Shaping a nanobody for an OmpA-like domain

How does a small protein hold on to a surface that is partly oily and partly polar? This site, on an OmpA-like domain-containing protein from Pseudomonadota, mixes leucine, valine, isoleucine and phenylalanine with a histidine and several arginines, spread over helix, strands and loops. A binder has to cover the nonpolar groups without leaving polar ones buried and unpartnered.

The target: MNKLKIVGHTDDVGNPEYNQKLSEERAQSVANLFLTHGFKKENIYVIGRGSTQPYVPNTTNENRAINRRVAIVIIP

The starting nanobody: QVQLVESGGGSVQAGGSLRLSCAASGYTPGILSMAWFRQAPGKGDERVAVILPIIGLTNYADSVKGRFTISQDNAKNTVYLQMNSLKPEDTALYYCASRRFDADTGITTNWGQGTQVTVSS

Predicted complex (target, then binder):
Amino acid sequence: MNKLKIVGHTDDVGNPEYNQKLSEERAQSVANLFLTHGFKKENIYVIGRGSTQPYVPNTTNENRAINRRVAIVIIP
Amino acid sequence: QVQLVESGGGSVQAGGSLRLSCAASGYTPGILSMAWFRQAPGKGDERVAVILPIIGLTNYADSVKGRFTISQDNAKNTVYLQMNSLKPEDTALYYCASRRFDADTGITTNWGQGTQVTVSS
């Protein structure tokens, strides 16, 4: 019985409130796919982090593209 | 950019087995699901099997349950479809699809070209 934490992220371009909302929307879109395949809603947690948790420094266009991501964490 | 290449199709007599492969090339972080579809002549597309690689969840169409098995190679971006107890009605073009998150377009589907499976009586 695995639970999933689905975390949306942005790069550092744009204002923080917009990026928070965008990151939440990104995470929800991935959650919707899992729900379509029968994963239960009570076992999915959707979180947006805006630009506050970069995976790599926002120093190049390539790195900014990497930061525009959705991460999935399995919670035992 | 994800490219999907199917292999393993061919001709087999009813009751036989085939194993299809779908190899994803290009580095593909963020693959959310891999699926096999089939299209028989004069019929619509049917989703045959799906796997969610991160959690290992699998689902099958009722028409193939107990005969087909989807699996993945944990060292590669490759999924397999083991097809046993094949019937003439399994004759179709089999193709794979992947779904991933894309920051510009959202949930994006990539399609393979397909591999033909023909099952003789």

Every structure and binding effect here is computed by a prediction model, not measured. Numbering runs sequentially along each chain, with no antibody scheme. Mutations are always in the nanobody, and each mutant is compared with the template, the best design so far.

At the start, the binding loops CDR1 and CDR3 lie against the target's helix, with CDR3 also reaching its Arg68 to Val70. CDR2 covers the helix end and neighboring strands.

Q: What happens with leucine in place of Val50, glycine in place of Phe101 and proline in place of Ile107?

A: Predicted affinity decreases sharply, and the model cannot place the binder reliably. In the template, Val50 meets target His37, Phe101 spans target Arg26, Val30, Arg69 and Val70, and Ile107 covers target Ser29 and Val30. Losing the ring and constraining CDR3 could both hurt.

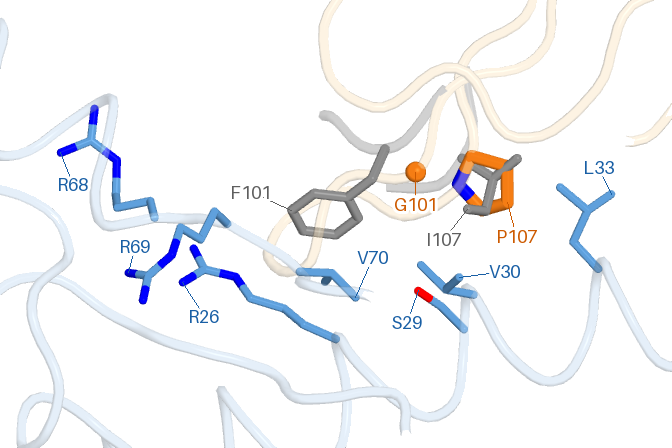
Glycine for Phe101 and proline for Ile107, laid onto the earlier pose near target Arg26, Val30 and Val70, with old side chains gray, new ones orange and target residues blue. These views use one predicted model apiece and draw its polar contacts as dashes; only those that persist from model to model count as bonds in the text.

Q: What about threonine in place of Ala103 and histidine in place of Ile107?

A: The mutant is far inferior by the score, with no dependable pose. These CDR3 positions normally touch target Arg68 and the helix, respectively, and larger or more polar groups may fit poorly there.

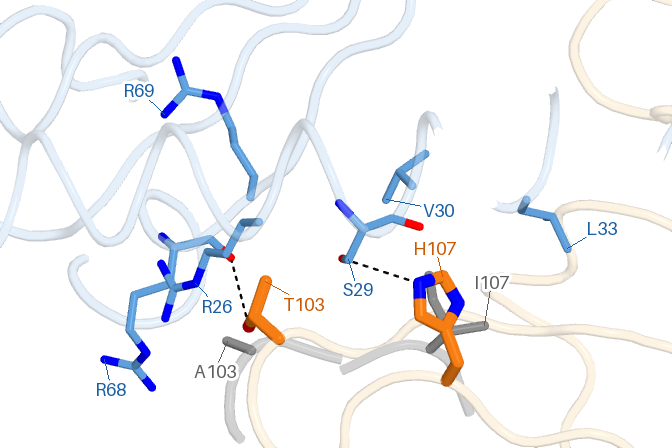
Histidine for Ile107 and threonine for Ala103, near target Ser29, Val30 and Arg68.

Q: How does the binder fare with glutamate in place of Leu32 and tryptophan in place of Phe101?

A: It is expected to be a much weaker binder, and its placement is uncertain. Glutamate would bring charge to where CDR1 covers target Val30 and Leu33, while tryptophan may crowd the phenylalanine's space.

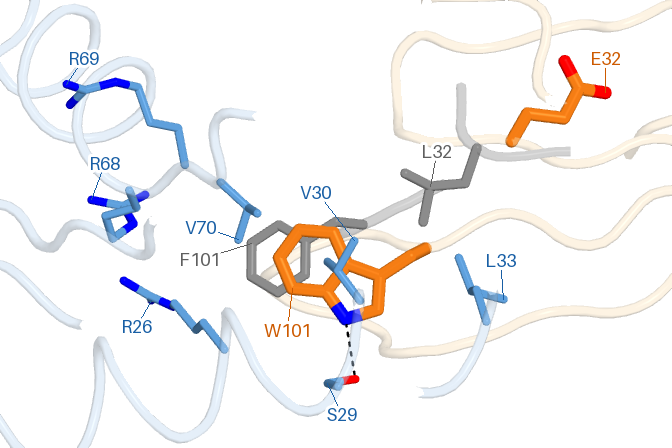
Tryptophan for Phe101 and glutamate for Leu32, near target Val30, Leu33 and Val70.

Q: What comes of phenylalanine in place of Leu57, proline in place of Thr58 and histidine in place of Arg99?

A: The modelled interface improves, and this becomes the template. In CDR2, Leu57 only grazed target His37, whereas Phe57 rests on target Gly38; position 58 makes no lasting contact either way. His99 in CDR3 keeps the contact with target Leu33. Binder Ser33 gains a hydrogen bond to target His37, and framework Arg47 gains one to the backbone of target Thr36, which may contribute.

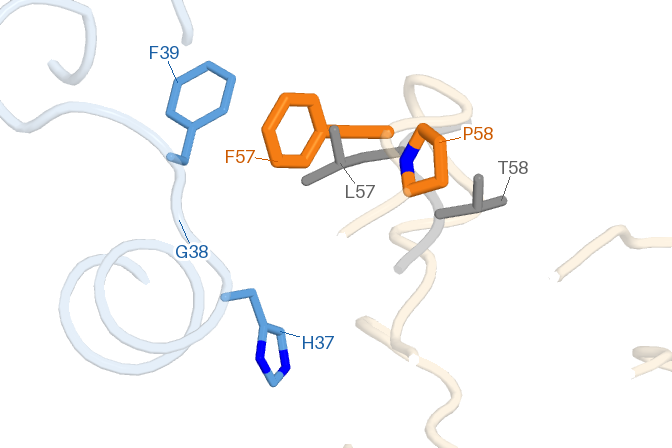
Phenylalanine for Leu57 and proline for Thr58, near target His37, Gly38 and Phe39.

Q: And phenylalanine in place of Val50, with methionine in place of Asn59?

A: Predicted affinity decreases greatly. Phe50 extends from target His37 to Phe34 and Phe39, but Met59, now against target Gly38 and Phe39, gives up asparagine's hydrogen bond to the His37 backbone. Binder Ser33 loses its bond too, and Leu32 leaves target Leu33 and Phe34. New bonds form elsewhere, but apparently do not compensate.

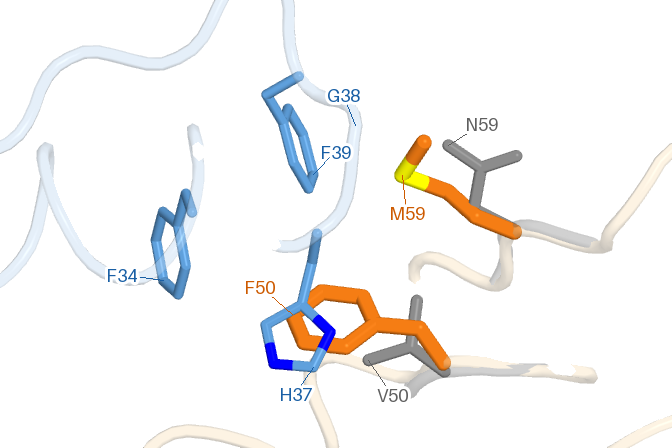
Methionine for Asn59 and phenylalanine for Val50, with the old binder laid onto the new pose, near target Phe34, His37 and Phe39.

Q: What follows from arginine in place of Leu32, methionine in place of Ile55 and leucine in place of Ile107?

A: The modelled interface deteriorates badly, leaving no trustworthy pose. All three original residues cover nonpolar surface, Ile55 at target Phe39 and Ile74. Charge at position 32 is a plausible culprit, though the altered shapes could matter too.

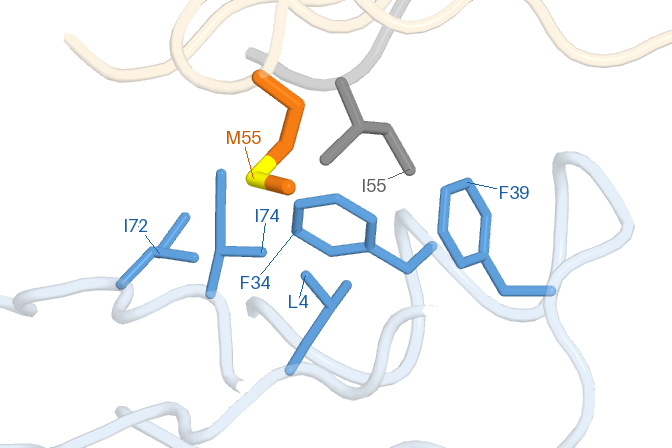
Methionine for Ile55, near target Leu4, Phe39 and Ile74.

Q: What is the effect of arginine in place of Met34 and valine in place of Ile55?

A: This mutant is superior by the score and takes over as template. The smaller valine keeps target Ile74 but lets go of Phe39, and position 34 in CDR1 has no regular target contact before or after. The contacts do not explain the gain.

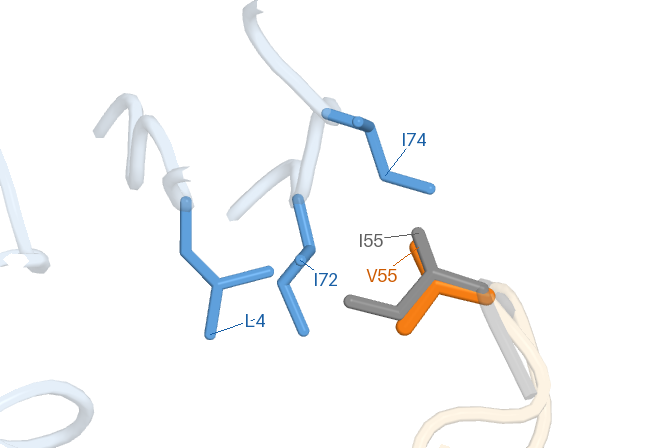
Valine for Ile55, with the old binder laid onto the new pose, near target Leu4, Ile72 and Ile74.

Q: What if the binder has isoleucine in place of Val55, threonine in place of Pro58 and arginine in place of His99?

A: Predicted affinity is essentially unchanged, so the template stays. With these starting residues restored, Ile55 adds target Leu4 and Phe39, position 58 loses a faint touch on Phe39, and Arg99 still meets target Leu33. These positions seem tolerant, unless their effects cancel.

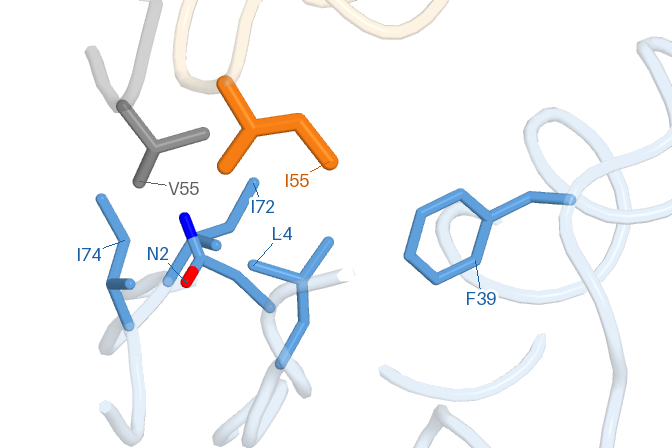
Isoleucine for Val55, near target Leu4, Phe39 and Ile74.

Q: How about proline in place of both Phe101 and Ala103?

A: A far weaker binder is expected, and the model settles on no convincing pose. Proline cannot match the ring's reach across target Arg26, Arg69 and Val70, and the pair may bend CDR3 away from target Arg68.

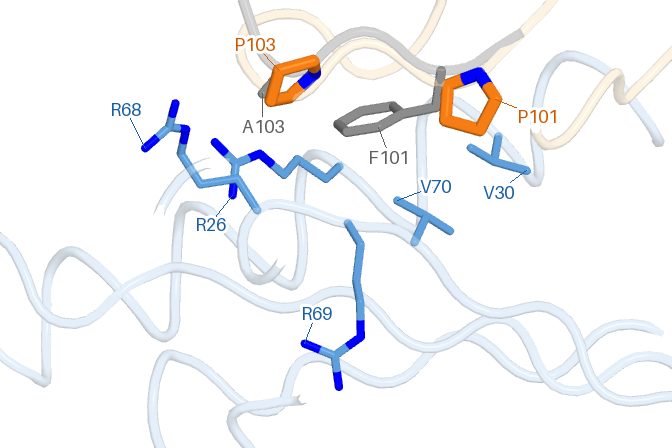
Prolines for Phe101 and Ala103, near target Arg26, Arg68, Arg69 and Val70.

Q: What do threonine in place of Ser33 and serine in place of Leu52 do?

A: Predicted affinity decreases. Thr33 leans on target Phe34 and His37 without serine's hydrogen bond. Leu52 in CDR2 covered target Leu4, Phe34 and Phe39, but the small, polar Ser52 merely brushes Phe34. Either loss could be responsible.

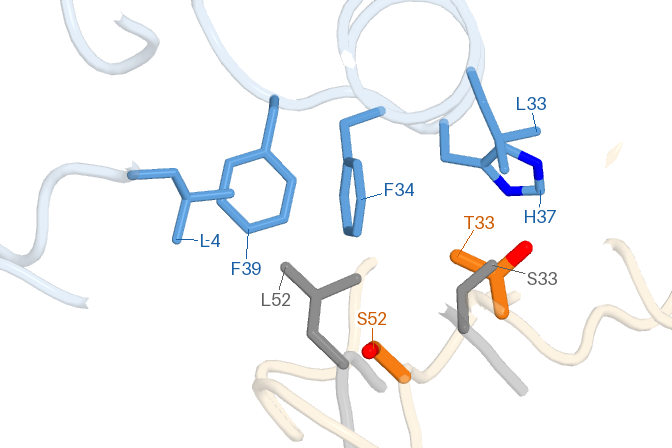
Threonine for Ser33 and serine for Leu52, near target Leu4, Phe34, His37 and Phe39.

Q: Where do isoleucine in place of Phe57 and arginine in place of Thr105 lead?

A: The mutant is expected to be a stronger binder and is the new template. Phe57 had come to lie on target Phe39; Ile57 keeps that contact and adds Ile74, suggesting that a branched hydrocarbon suits this patch. Position 105 in CDR3 has no consistent target contact as either residue, though an indirect effect is possible.

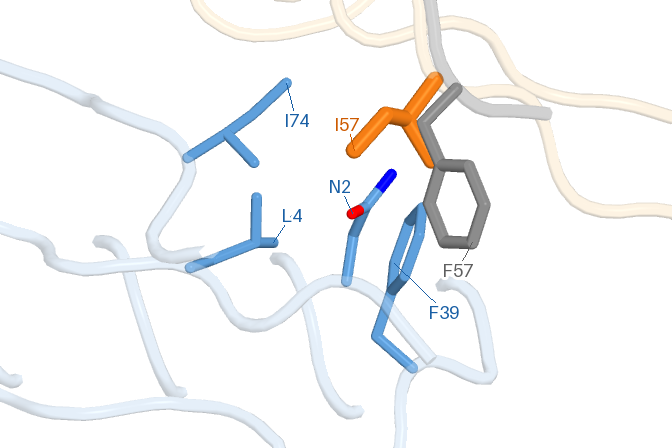
Isoleucine for Phe57, near target Leu4, Phe39 and Ile74.

Q: What happens with arginine in place of Ser33 and valine in place of Ile57?

A: The modelled interface deteriorates markedly. Arg33 bonds to target Thr36 instead of His37, and binder Arg47 loses its bonds to both, perhaps displaced by the long newcomer. The shorter Val57 no longer holds target Phe39 or Ile74.

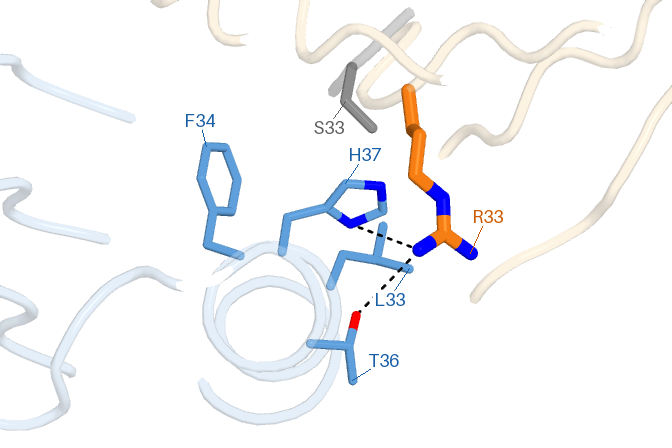
Arginine for Ser33, near target Leu33, Thr36 and His37.

Q: What about lysine in place of Ser33, phenylalanine in place of Leu52 and leucine in place of Phe101?

A: The result is far inferior by the score, with no reliable placement. Serine's bond to target His37, leucine's fit against target Leu4, Phe34 and Phe39, and the CDR3 ring all change together, so blame cannot be assigned.

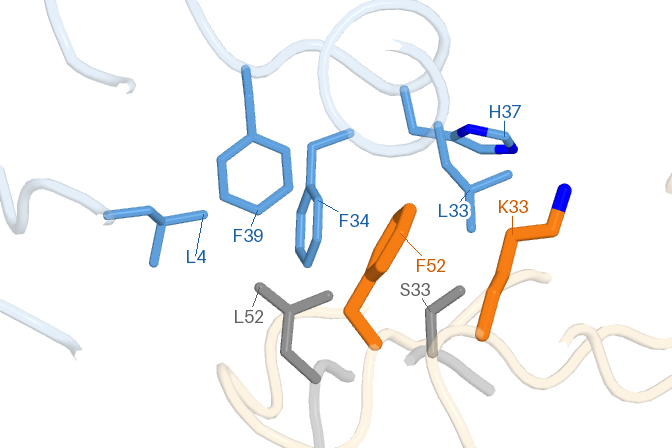
Phenylalanine for Leu52 and lysine for Ser33, near target Phe34, His37 and Phe39.

Q: How do methionine in place of Leu32, tryptophan in place of Leu52 and glutamate in place of Ile57 perform?

A: Predicted affinity decreases steeply. Met32 keeps target Leu33 but loses Val30, and charged Glu57 leaves target Phe39 and Ile74. Trp52 trades target Leu4 for Leu33 and His37. Its bulk may be why binder Ser33 and Arg47 lose their bonds to His37.

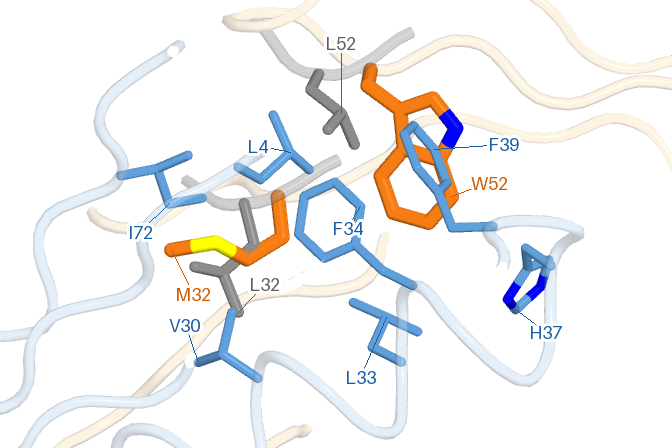
Tryptophan for Leu52 and methionine for Leu32, near target Val30, Leu33, Phe34 and His37.

Q: What comes of histidine in place of Leu52, valine in place of Pro58 and asparagine in place of His99?

A: This is expected to be a much weaker binder. His52 loses target Leu4 and bonds to target His37, while binder Ser33 and Arg47 lose their bonds to that residue, seemingly a poor exchange. Val58 drifts clear of target Phe39, and Asn99 still meets target Leu33.

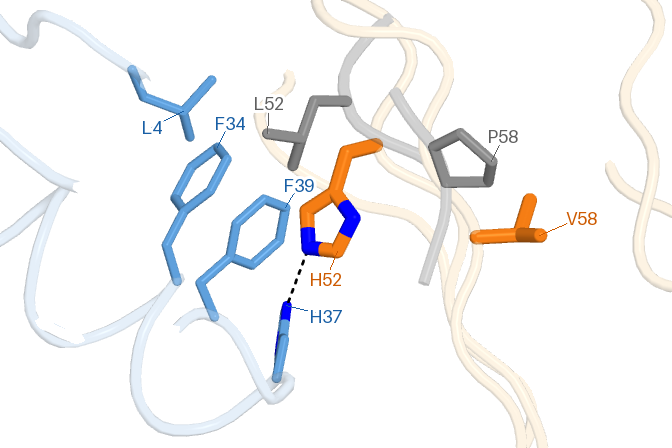
Histidine for Leu52 and valine for Pro58, near target Leu4, His37 and Phe39.

Q: And isoleucine in place of Phe101, with methionine in place of Ile107?

A: The modelled interface deteriorates severely. Ile101 only skims target Val30 and Val70, where the ring lay against Arg26, Arg69 and Val70. Met107 keeps target Ser29 and Val30 and adds Leu33, so the missing ring is the likelier cause.

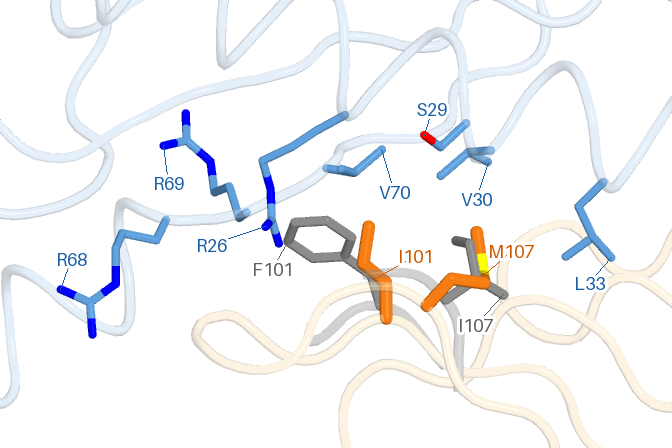
Methionine for Ile107 and isoleucine for Phe101, near target Arg26, Val30, Arg69 and Val70.

The best design overall is the template carrying Arg34, Val55, Ile57, Pro58, His99 and Arg105. It is far superior to the start by the score, and its interface is predicted with confidence.

Its sequence: QVQLVESGGGSVQAGGSLRLSCAASGYTPGILSRAWFRQAPGKGDERVAVILPIVGIPNYADSVKGRFTISQDNAKNTVYLQMNSLKPEDTALYYCASHRFDADRGITTNWGQGTQVTVSS

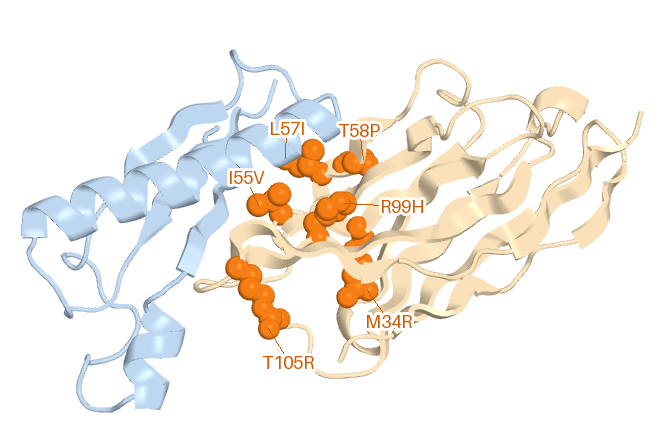
The final complex, with the target pale blue, the binder pale orange and side chains that differ from the start as orange spheres.

What does this target want? Since mutations always came in groups, each preference is an inference. The predictions favor moderately sized hydrocarbon side chains on its nonpolar patches: binder Leu32 and Ile107 along the helix, Leu52 against target Leu4, Phe34 and Phe39, Ile57 against target Phe39 and Ile74, and valine or isoleucine at 55 on the strand. They favor phenylalanine at 101, between the target's arginines and Val70, with a small Ala103 nearby.

Around target Thr36, His37 and Gly38, they favor hydrogen bonds from binder Ser33, Arg47 and Asn59, beside a compact Val50. They argue against charge at binder positions 32 and 57, larger residues at 33 and 50, rings or serine at 52, and replacing Phe101, even when the newcomer makes contacts of its own.